# Antibody variants against a HAD family hydrolase

The target is a HAD family hydrolase from Actinomycetota: MRERWFGATGRRVPEIAVEGELDVEGALVLDDVSDATGLHVAHQHGTPVVVRASSPDDVKAALARPEVSTVLVPPERRDLLDLDLRELTYGTDRAAG

The starting Fv, numbered sequentially along each chain (H: heavy, L: light; target residues have no prefix): VH: EVQLVQSGAEVKKPGASVKVSCKASGYTFTLPMIHWVRQAPGQGLEWIGGILPKDGETFYRRKFQGRVTMTADTSTSTVYMELSSLRSEDTAVYYCARMGGQFGGLAYWGQGTLVTVSS VL: DVQVTQSPSSLSASVGDRVTITCRSSESVDDEDGYKDLSWYLHKPGKAPQLLIYEASYRNSGVPDRFSGSGSGTDFTLTISSLQPEDFATYYCQQVKDNIYTFGQGTKVEIK

Folding the sequences together gives this model.
């Protein structure tokens, strides 16, 4: 199971979790990754970024962002925990402030 | 702008303690971990430990366990590192540093505090 | 206890040279499914260290593209493709495991 840092908190979290089953206190919780400036600012501030998604494409789009710590999927889409992410990489730009 | 500003230089005798401060600004203080790294003259960088300010959880290099205490004061956005039972080999520049966004590297650094331990 | 060893300990080079520094860890940096928690720093006397590379291969903001990192497992490399006058410094690699940070001993790059 792949993990990411939960912002700059020193905590690691799984890349995908079921909503309600992971404590995301302190995170910026988003419904998409369209605001690149907001993602960059959160990253500089060390704030964990969490994105809700309910489809394979939306999960992968969120995890393609280096600022995103984890994706929350609905309980009815627990099947998304089994997504094959082995070839997913995230971008190389501005991961550090 | 993320900034870390440290307290001034200290001169101490062997057996004393020193407490160095690191005041943070430009971000939400409570979430990111703050680390302490030192460099003795002619030596490399040496990590001492880190603290999560929200709950005070600490991680120390085993070498320093029992001699180092890190604390955080959220009301002043300040982290402290206290090193006790000082020896001459503790003479070093002490840096505080913060993790970058979500990677293990230390992206933001204080200016350093020279601590000199001499008879 | 993770041990991190750099090679060489020092080197002499001229402006324009390609410089390669290696970092070896006693424990694998890669999680099987995860990301590489290995960083590279530049340090000059009288200044704070500067993060160059994070996660083995990503340049920190503002770092020139002549700096690149690569590697996996226990073996990692920092490359400076064309050394500039401001690049004469000491370079450190650093691994994180279980929130414990371990620095290599450093590589001093000196003018030839």
């Amino acid at each position: 199971m792949r993990e990411r840092w939960f912002g700059a908190t020193g905590r690691r979290v799984p890349e995908i979790a079921v909503e309600g089953e992971l404590d995301v206190e302190g995170a910026l919780v988003l419904d998409d990754v369209s605001d690149a400036t907001g993602l960059h600012v959160a990253h500089q501030h060390g704030t964990p970024v969490v994105v809700r998604a309910s489809s394979p494409d939306d999960v992968k789009a969120a995890l393609a962002r280096p600022e995103v710590s984890t994706v929350l999927v609905p309980p009815e889409r627990r099947d998304l925990l089994d997504l094959d992410l082995r070839e997913l990489t995230y971008g190389t730009d501005r991961a550090a402030g | 702008e993320v900034q870390l500003v440290q307290s001034g230089a200290e001169v101490k005798k062997p057996g004393a303690s020193v407490k160095v401060s690191c005041k943070a600004s430009g971000y939400t203080f409570t979430l990111p971990m703050i680390h302490w790294v030192r460099q003795a003259p002619g030596q490399g960088l040496e990590w001492i430990g880190g603290i999560l300010p929200k709950d005070g959880e600490t991680f120390y290099r085993r070498k320093f366990q029992g001699r180092v205490t890190m604390t955080a004061d959220t009301s002043t956005s300040t982290v402290y590192m206290e090193l006790s039972s000082l020896r001459s080999e503790d003479t070093a520049v002490y840096y505080c540093a913060r993790m970058g966004g979500q990677f293990g590297g230390l992206a933001y650094w204080g200016q350093g505090t020279l601590v000199t331990v001499s008879s | 206890d993770v041990q991190v060893t750099q090679s060489p300990s020092s080197l002499s080079a001229s402006v324009g040279d390609r410089v390669t520094i290696t970092c070896r860890s006693s424990e694998s940096v890669d999680d099987e499914d995860g990301y590489k928690d290995l960083s590279w720093y530049l340090h000059k006397p009288g200044k704070a260290p500067q993060l160059l590379i994070y996660e083995a291969s990503y340049r920190n903001s503002g770092v020139p593209d002549r700096f690149s990192g690569s590697g996996s497992g226990t073996d990692f490399t920092l490359t400076i493709s064309s050394l500039q006058p401001e690049d004469f410094a000491t370079y450190y690699c650093q691994q994180v495991k279980d929130n414990i940070y371990t620095f290599g001993q450093g590589t001093k790059v000196e003018i030839k």

Every structure and outcome here is a computed prediction, untested by experiment.

## CDR-H1, CDR-L1 and the tip of CDR-H3

H:Y27 rests against H45, while L:D37 hydrogen-bonds to W5 and forms a salt bridge with R12. Does H:Y27F + L:D37L bring stronger binding than the starting design, our incumbent?

Result: No, predicted binding weakens, and no reliable pose emerges. Leucine can make neither of the aspartate's polar bonds, a plausible cause, though the lost tyrosine hydroxyl may also matter.

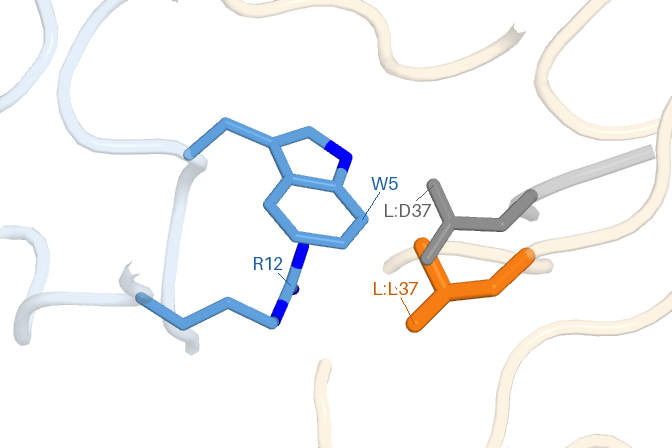
L:D37L beside W5 and R12, with the old side chain gray, the new one orange and target residues blue. Only one of the repeated predictions is pictured each time, with dashes for its possible hydrogen bonds; the text counts only contacts that most of the models share.

H:G101 bonds backbone to backbone with A8, and H:F103 leans on H43. Is it true that H:G101R + H:F103V would impair recognition?

Result: True, predicted recognition is severely impaired. The pose is too uncertain to read. Arginine may crowd a place where glycine lets the backbones meet, but this variant cannot separate the swaps.

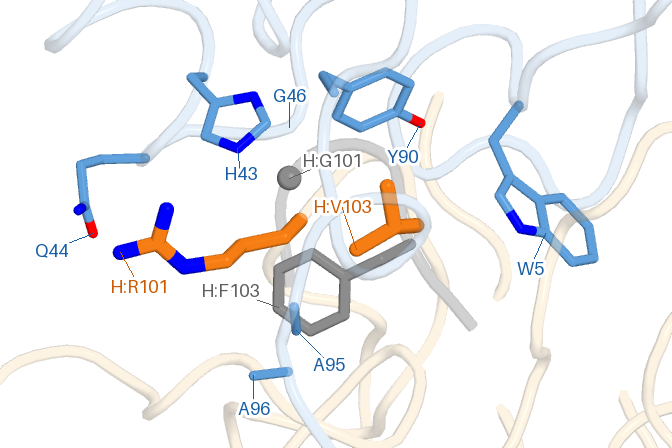
H:G101R + H:F103V, with target W5, H43, Q44 and Y90.

L:Y35 hydrogen-bonds to R2, R4 and E15, and framework residue L:Y54 to the backbone of A95. Does L:Y35E + L:Y54Q compromise binding?

Result: No, it is predicted to roughly match the incumbent, which stays. L:Q54 makes no lasting contact, but L:E35 pairs with R12, perhaps offsetting the lost bonds.

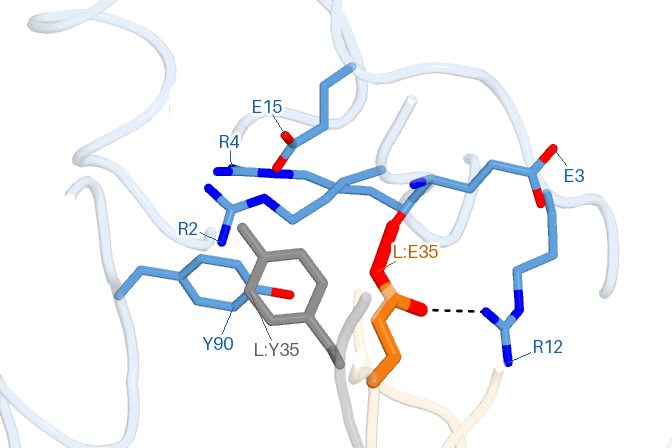
L:Y35E among target R2, R4, R12 and E15.

H:P32, in CDR-H1, sits against A8. How does H:P32V alter recognition?

Result: Predicted recognition improves, and this variant becomes the incumbent. Valine keeps A8 and also reaches G46, so its branched, nonpolar side chain probably fits this spot better. The gain comes despite losing the bond from H:G101 to A8 and a salt bridge from L:D31 to R12.

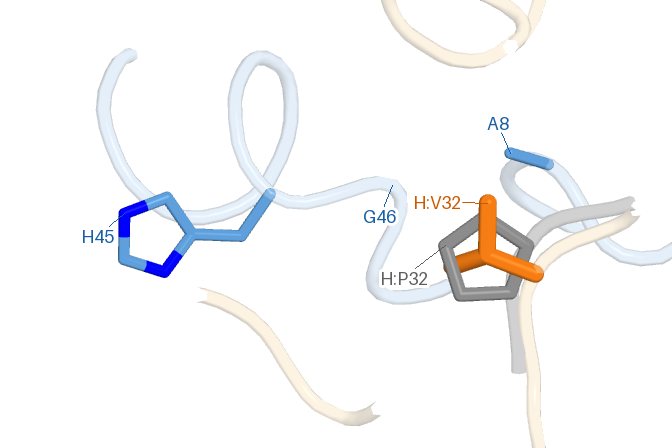
H:P32V beside target A8, H45 and G46.

## Around target W5 and H43

H:G100 only grazes H43 and Q44, while L:D37 holds W5 and R12. Does H:G100E + L:D37E bind more strongly than the incumbent?

Result: Yes, stronger binding is predicted, and both swaps carry forward. H:E100 lies against H43 and pairs with R94, while L:E37 keeps the aspartate's partners. H:D55 and H:E57 also gain salt bridges to R11. Acidic side chains seem to suit these arginines, though neither swap can be credited alone.

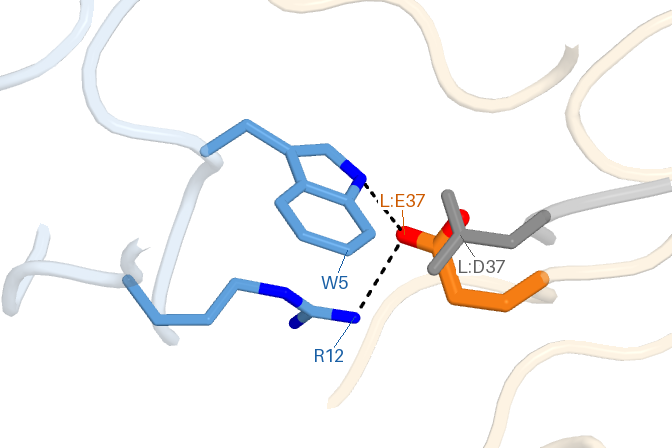
L:D37E beside target W5 and R12.

H:M99 contacts W5 and A8, and H:G104 just brushes W5. Suppose we claim that H:M99L + H:G104I would impair recognition. True?

Result: True, modelled recognition suffers. H:I104 now meets W5, but H:L99 keeps only A8, and L:V96 loses W5 as well. The original packing around the tryptophan, including flexible methionine, may be the better fit.

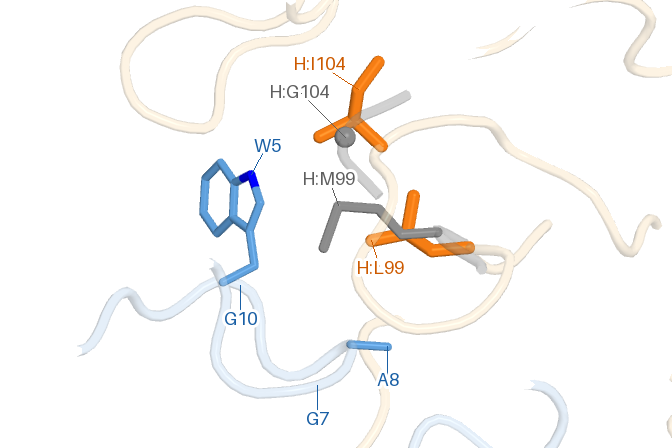
H:M99L + H:G104I, with target W5, G7, A8 and G10.

H:E100 touches H43 and pairs with R94; H:F103 now spans H43, P66, Y90 and R94. Does H:E100L + H:F103S compromise binding?

Result: No, predicted binding is about level, and the incumbent stays. Leucine covers H43 and Q44, while serine hardly reaches the target. New hydrogen bonds, including H:Y108 to Q44 and L:Y54 to H43, may compensate for the lost charge and ring.

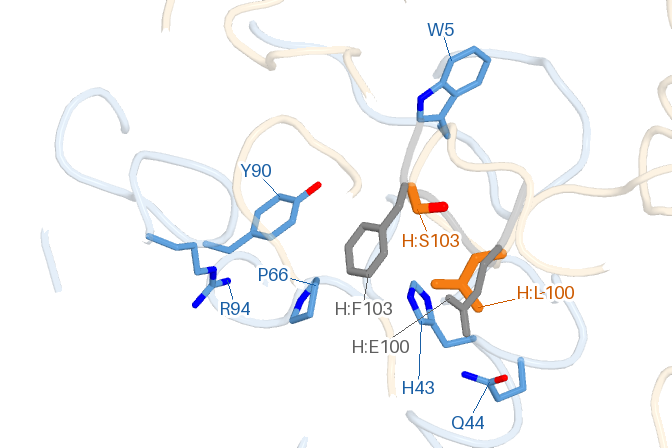
H:E100L + H:F103S among target H43, Q44, P66 and R94.

## Across the heavy-chain loops and CDR-L1

H:Y27 lies against H45, and L:Y35 bonds to R2, R4 and E15 while touching E3 and Y90. How does H:Y27H + L:Y35D alter recognition?

Result: Predicted recognition is essentially unchanged, so neither swap is kept. Histidine preserves the H45 contact. L:D35 pairs with R12 but sits near the negative E3, so attraction and repulsion may cancel.

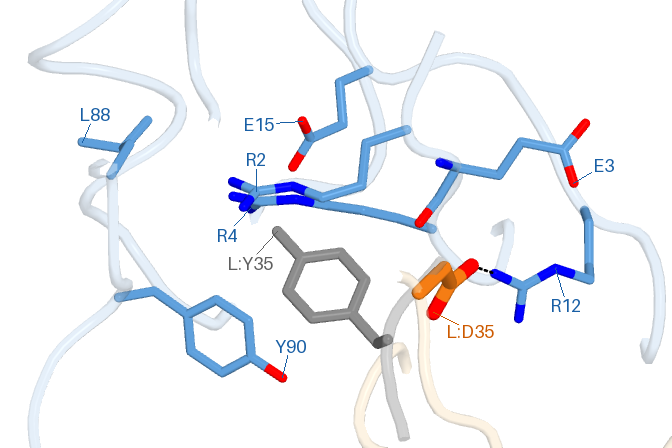
L:Y35D among target R2, E3, R4 and R12.

H:L31 touches the target's G26. Does H:L31I bring stronger binding?

Result: No; computed binding matches the incumbent, and leucine stays. Isoleucine touches T47 instead, apparently trading one small contact for another. Both salt bridges to R11 disappear without evident cost.

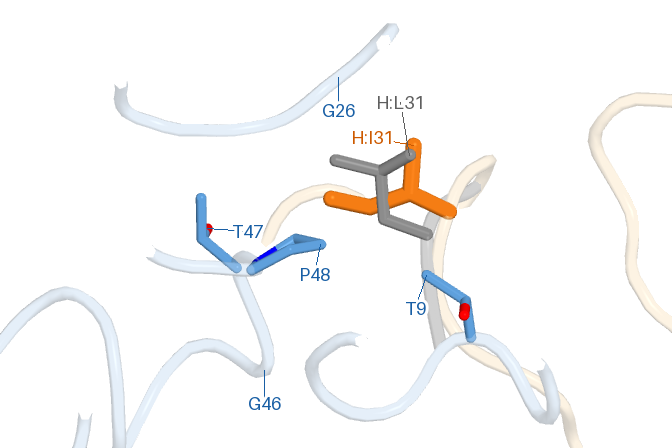
H:L31I near target G26, G46 and T47.

H:Q102 nestles against R4, W5 and P66 and bonds to the backbones of P66 and V68. Is it true that H:Q102S would impair recognition?

Result: Not true; predicted recognition holds steady, and the incumbent remains. Serine bonds to S69 and the backbone of E67, suggesting that a smaller polar side chain can serve this target loop too.

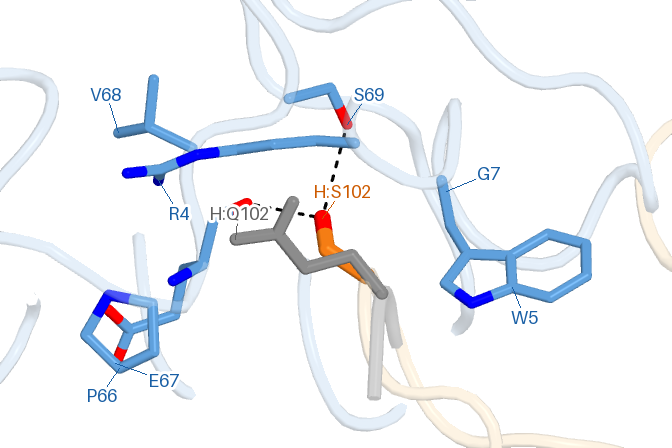
H:Q102S beside target P66, E67, V68 and S69.

Return to L:Y35 and its bonds with R2, R4 and E15. Does L:Y35D alone compromise binding?

Result: No, it is predicted to match the incumbent and is not adopted. Aspartate again pairs with R12 near E3, while L:D33 settles against M1 and R2. For all its contacts, the tyrosine appears replaceable by an acid.

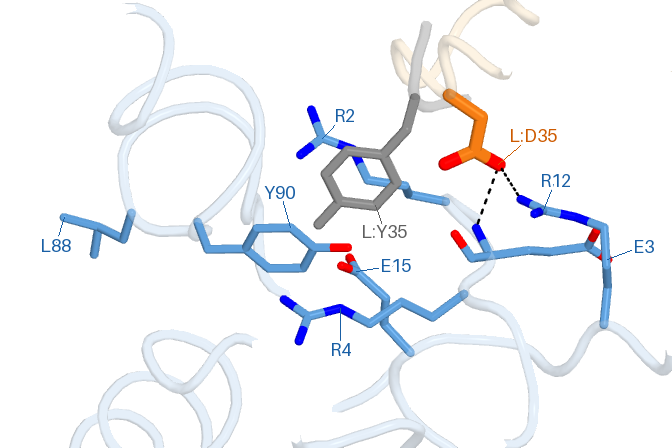
L:Y35D with target E3, R12, E15 and Y90.

H:D55, in CDR-H2, forms a salt bridge with R11. How does H:D55S alter recognition?

Result: Predicted recognition worsens. Serine finds no stable partner, H:E57 also lets go of R11, and H:M33 loses G10. The missing charge may matter, but those bridges vanish harmlessly in other variants, so the contacts do not fully explain the drop.

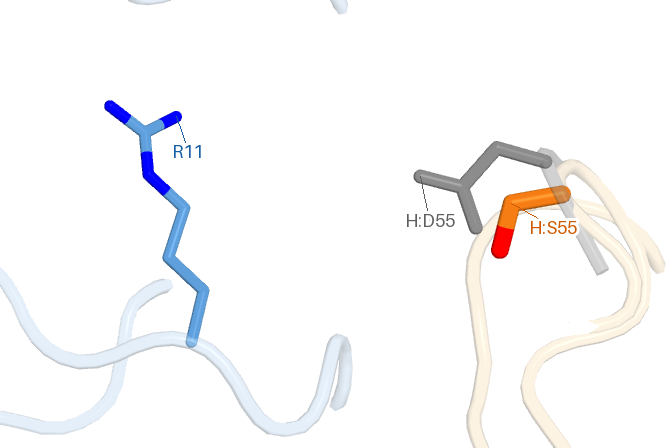
H:D55S beside target R11.

## CDR-H3 and the loops around it

H:T28 scarcely reaches H45, and H:G104 only skims W5. Does H:T28Q + H:G104I strengthen binding?

Result: No; expected binding is about the same, and the incumbent stays. Glutamine holds no consistent contact, and isoleucine merely grazes R94. Since H:G104I is tolerated here, H:M99L becomes the likelier cause of their earlier joint setback.

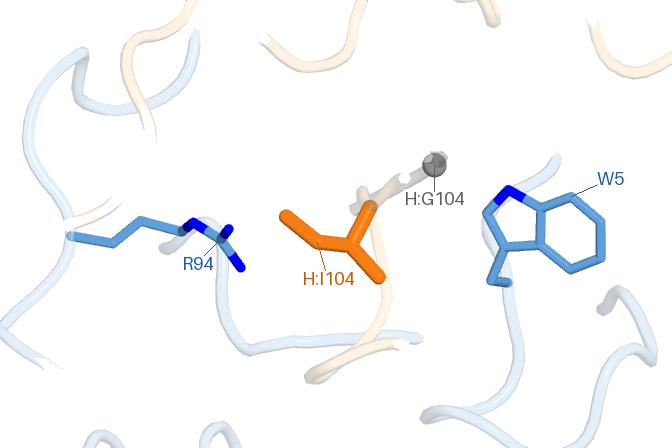
H:G104I with target W5 and R94.

H:G101 makes backbone bonds with A8 and H43, and L:Y35 still engages R2, R4 and E15. Suppose we claim that H:G101Q + L:Y35R would impair recognition. True?

Result: True, predicted recognition falls sharply. H:Q101 loses both backbone bonds, instead touching G7 and H43 and bonding to the backbone of T47. L:R35 pairs with E15 but lies near the positive R4. Both variants that replace this glycine fare much worse, suggesting that a long side chain disturbs the loop's fit, though charge repulsion may contribute here.

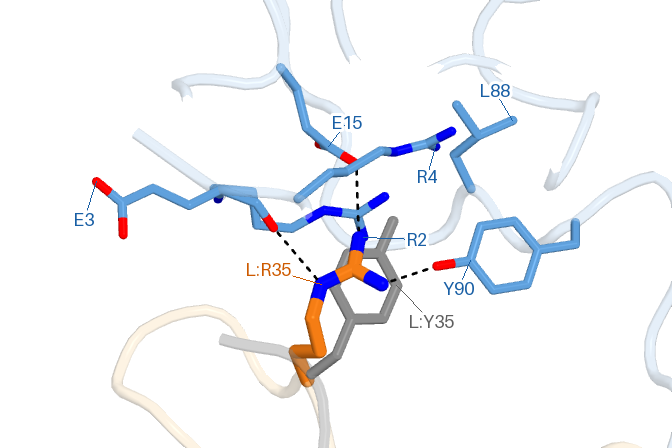
L:Y35R among target R2, E3, R4 and E15.

H:F103 spreads across H43, P66, Y90 and R94. Does H:F103V alone compromise binding?

Result: No, it is a predicted improvement and becomes the incumbent. Valine keeps only H43 and P66. A compact nonpolar group may let the loop sit more comfortably, though the contacts alone do not explain the gain. This also points to H:G101R as the trouble in the earlier pairing, albeit on a different background.

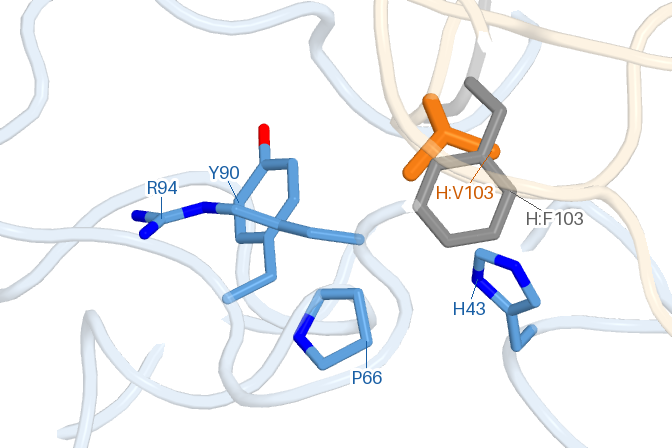
H:F103V among target H43, P66, Y90 and R94.

## The whole interface

The best design carries H:P32V + H:G100E + H:F103V + L:D37E. It is predicted to bind far better than the start, with a confidently modelled interface.

Its sequence: VH: EVQLVQSGAEVKKPGASVKVSCKASGYTFTLVMIHWVRQAPGQGLEWIGGILPKDGETFYRRKFQGRVTMTADTSTSTVYMELSSLRSEDTAVYYCARMEGQVGGLAYWGQGTLVTVSS VL: DVQVTQSPSSLSASVGDRVTITCRSSESVDDEDGYKELSWYLHKPGKAPQLLIYEASYRNSGVPDRFSGSGSGTDFTLTISSLQPEDFATYYCQQVKDNIYTFGQGTKVEIK

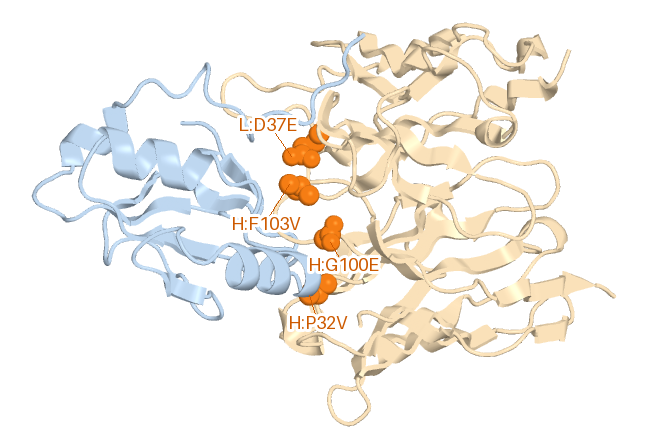
The final complex, target pale blue and binder pale orange, with side chains that differ from the start as orange spheres.

So what does this target want? The predictions favor a close fit around W5, A8 and H43: valine at H:32 against A8 and G46, valine at H:103 against H43 and P66, and probably methionine at H:99 on W5 and glycine at H:101 for backbone bonding. They also favor glutamates at H:100 and L:37, introduced together, the first against H43 and the second holding W5 and R12. Aspartate is preferred to serine at H:55.

There is more latitude at H:31 (leucine or isoleucine), H:102 (glutamine or serine) and L:35 (tyrosine or an acid). On the evidence of paired swaps, the predictions argue against leucine at L:37 or H:99, possibly arginine at L:35, and above all a long side chain at H:101.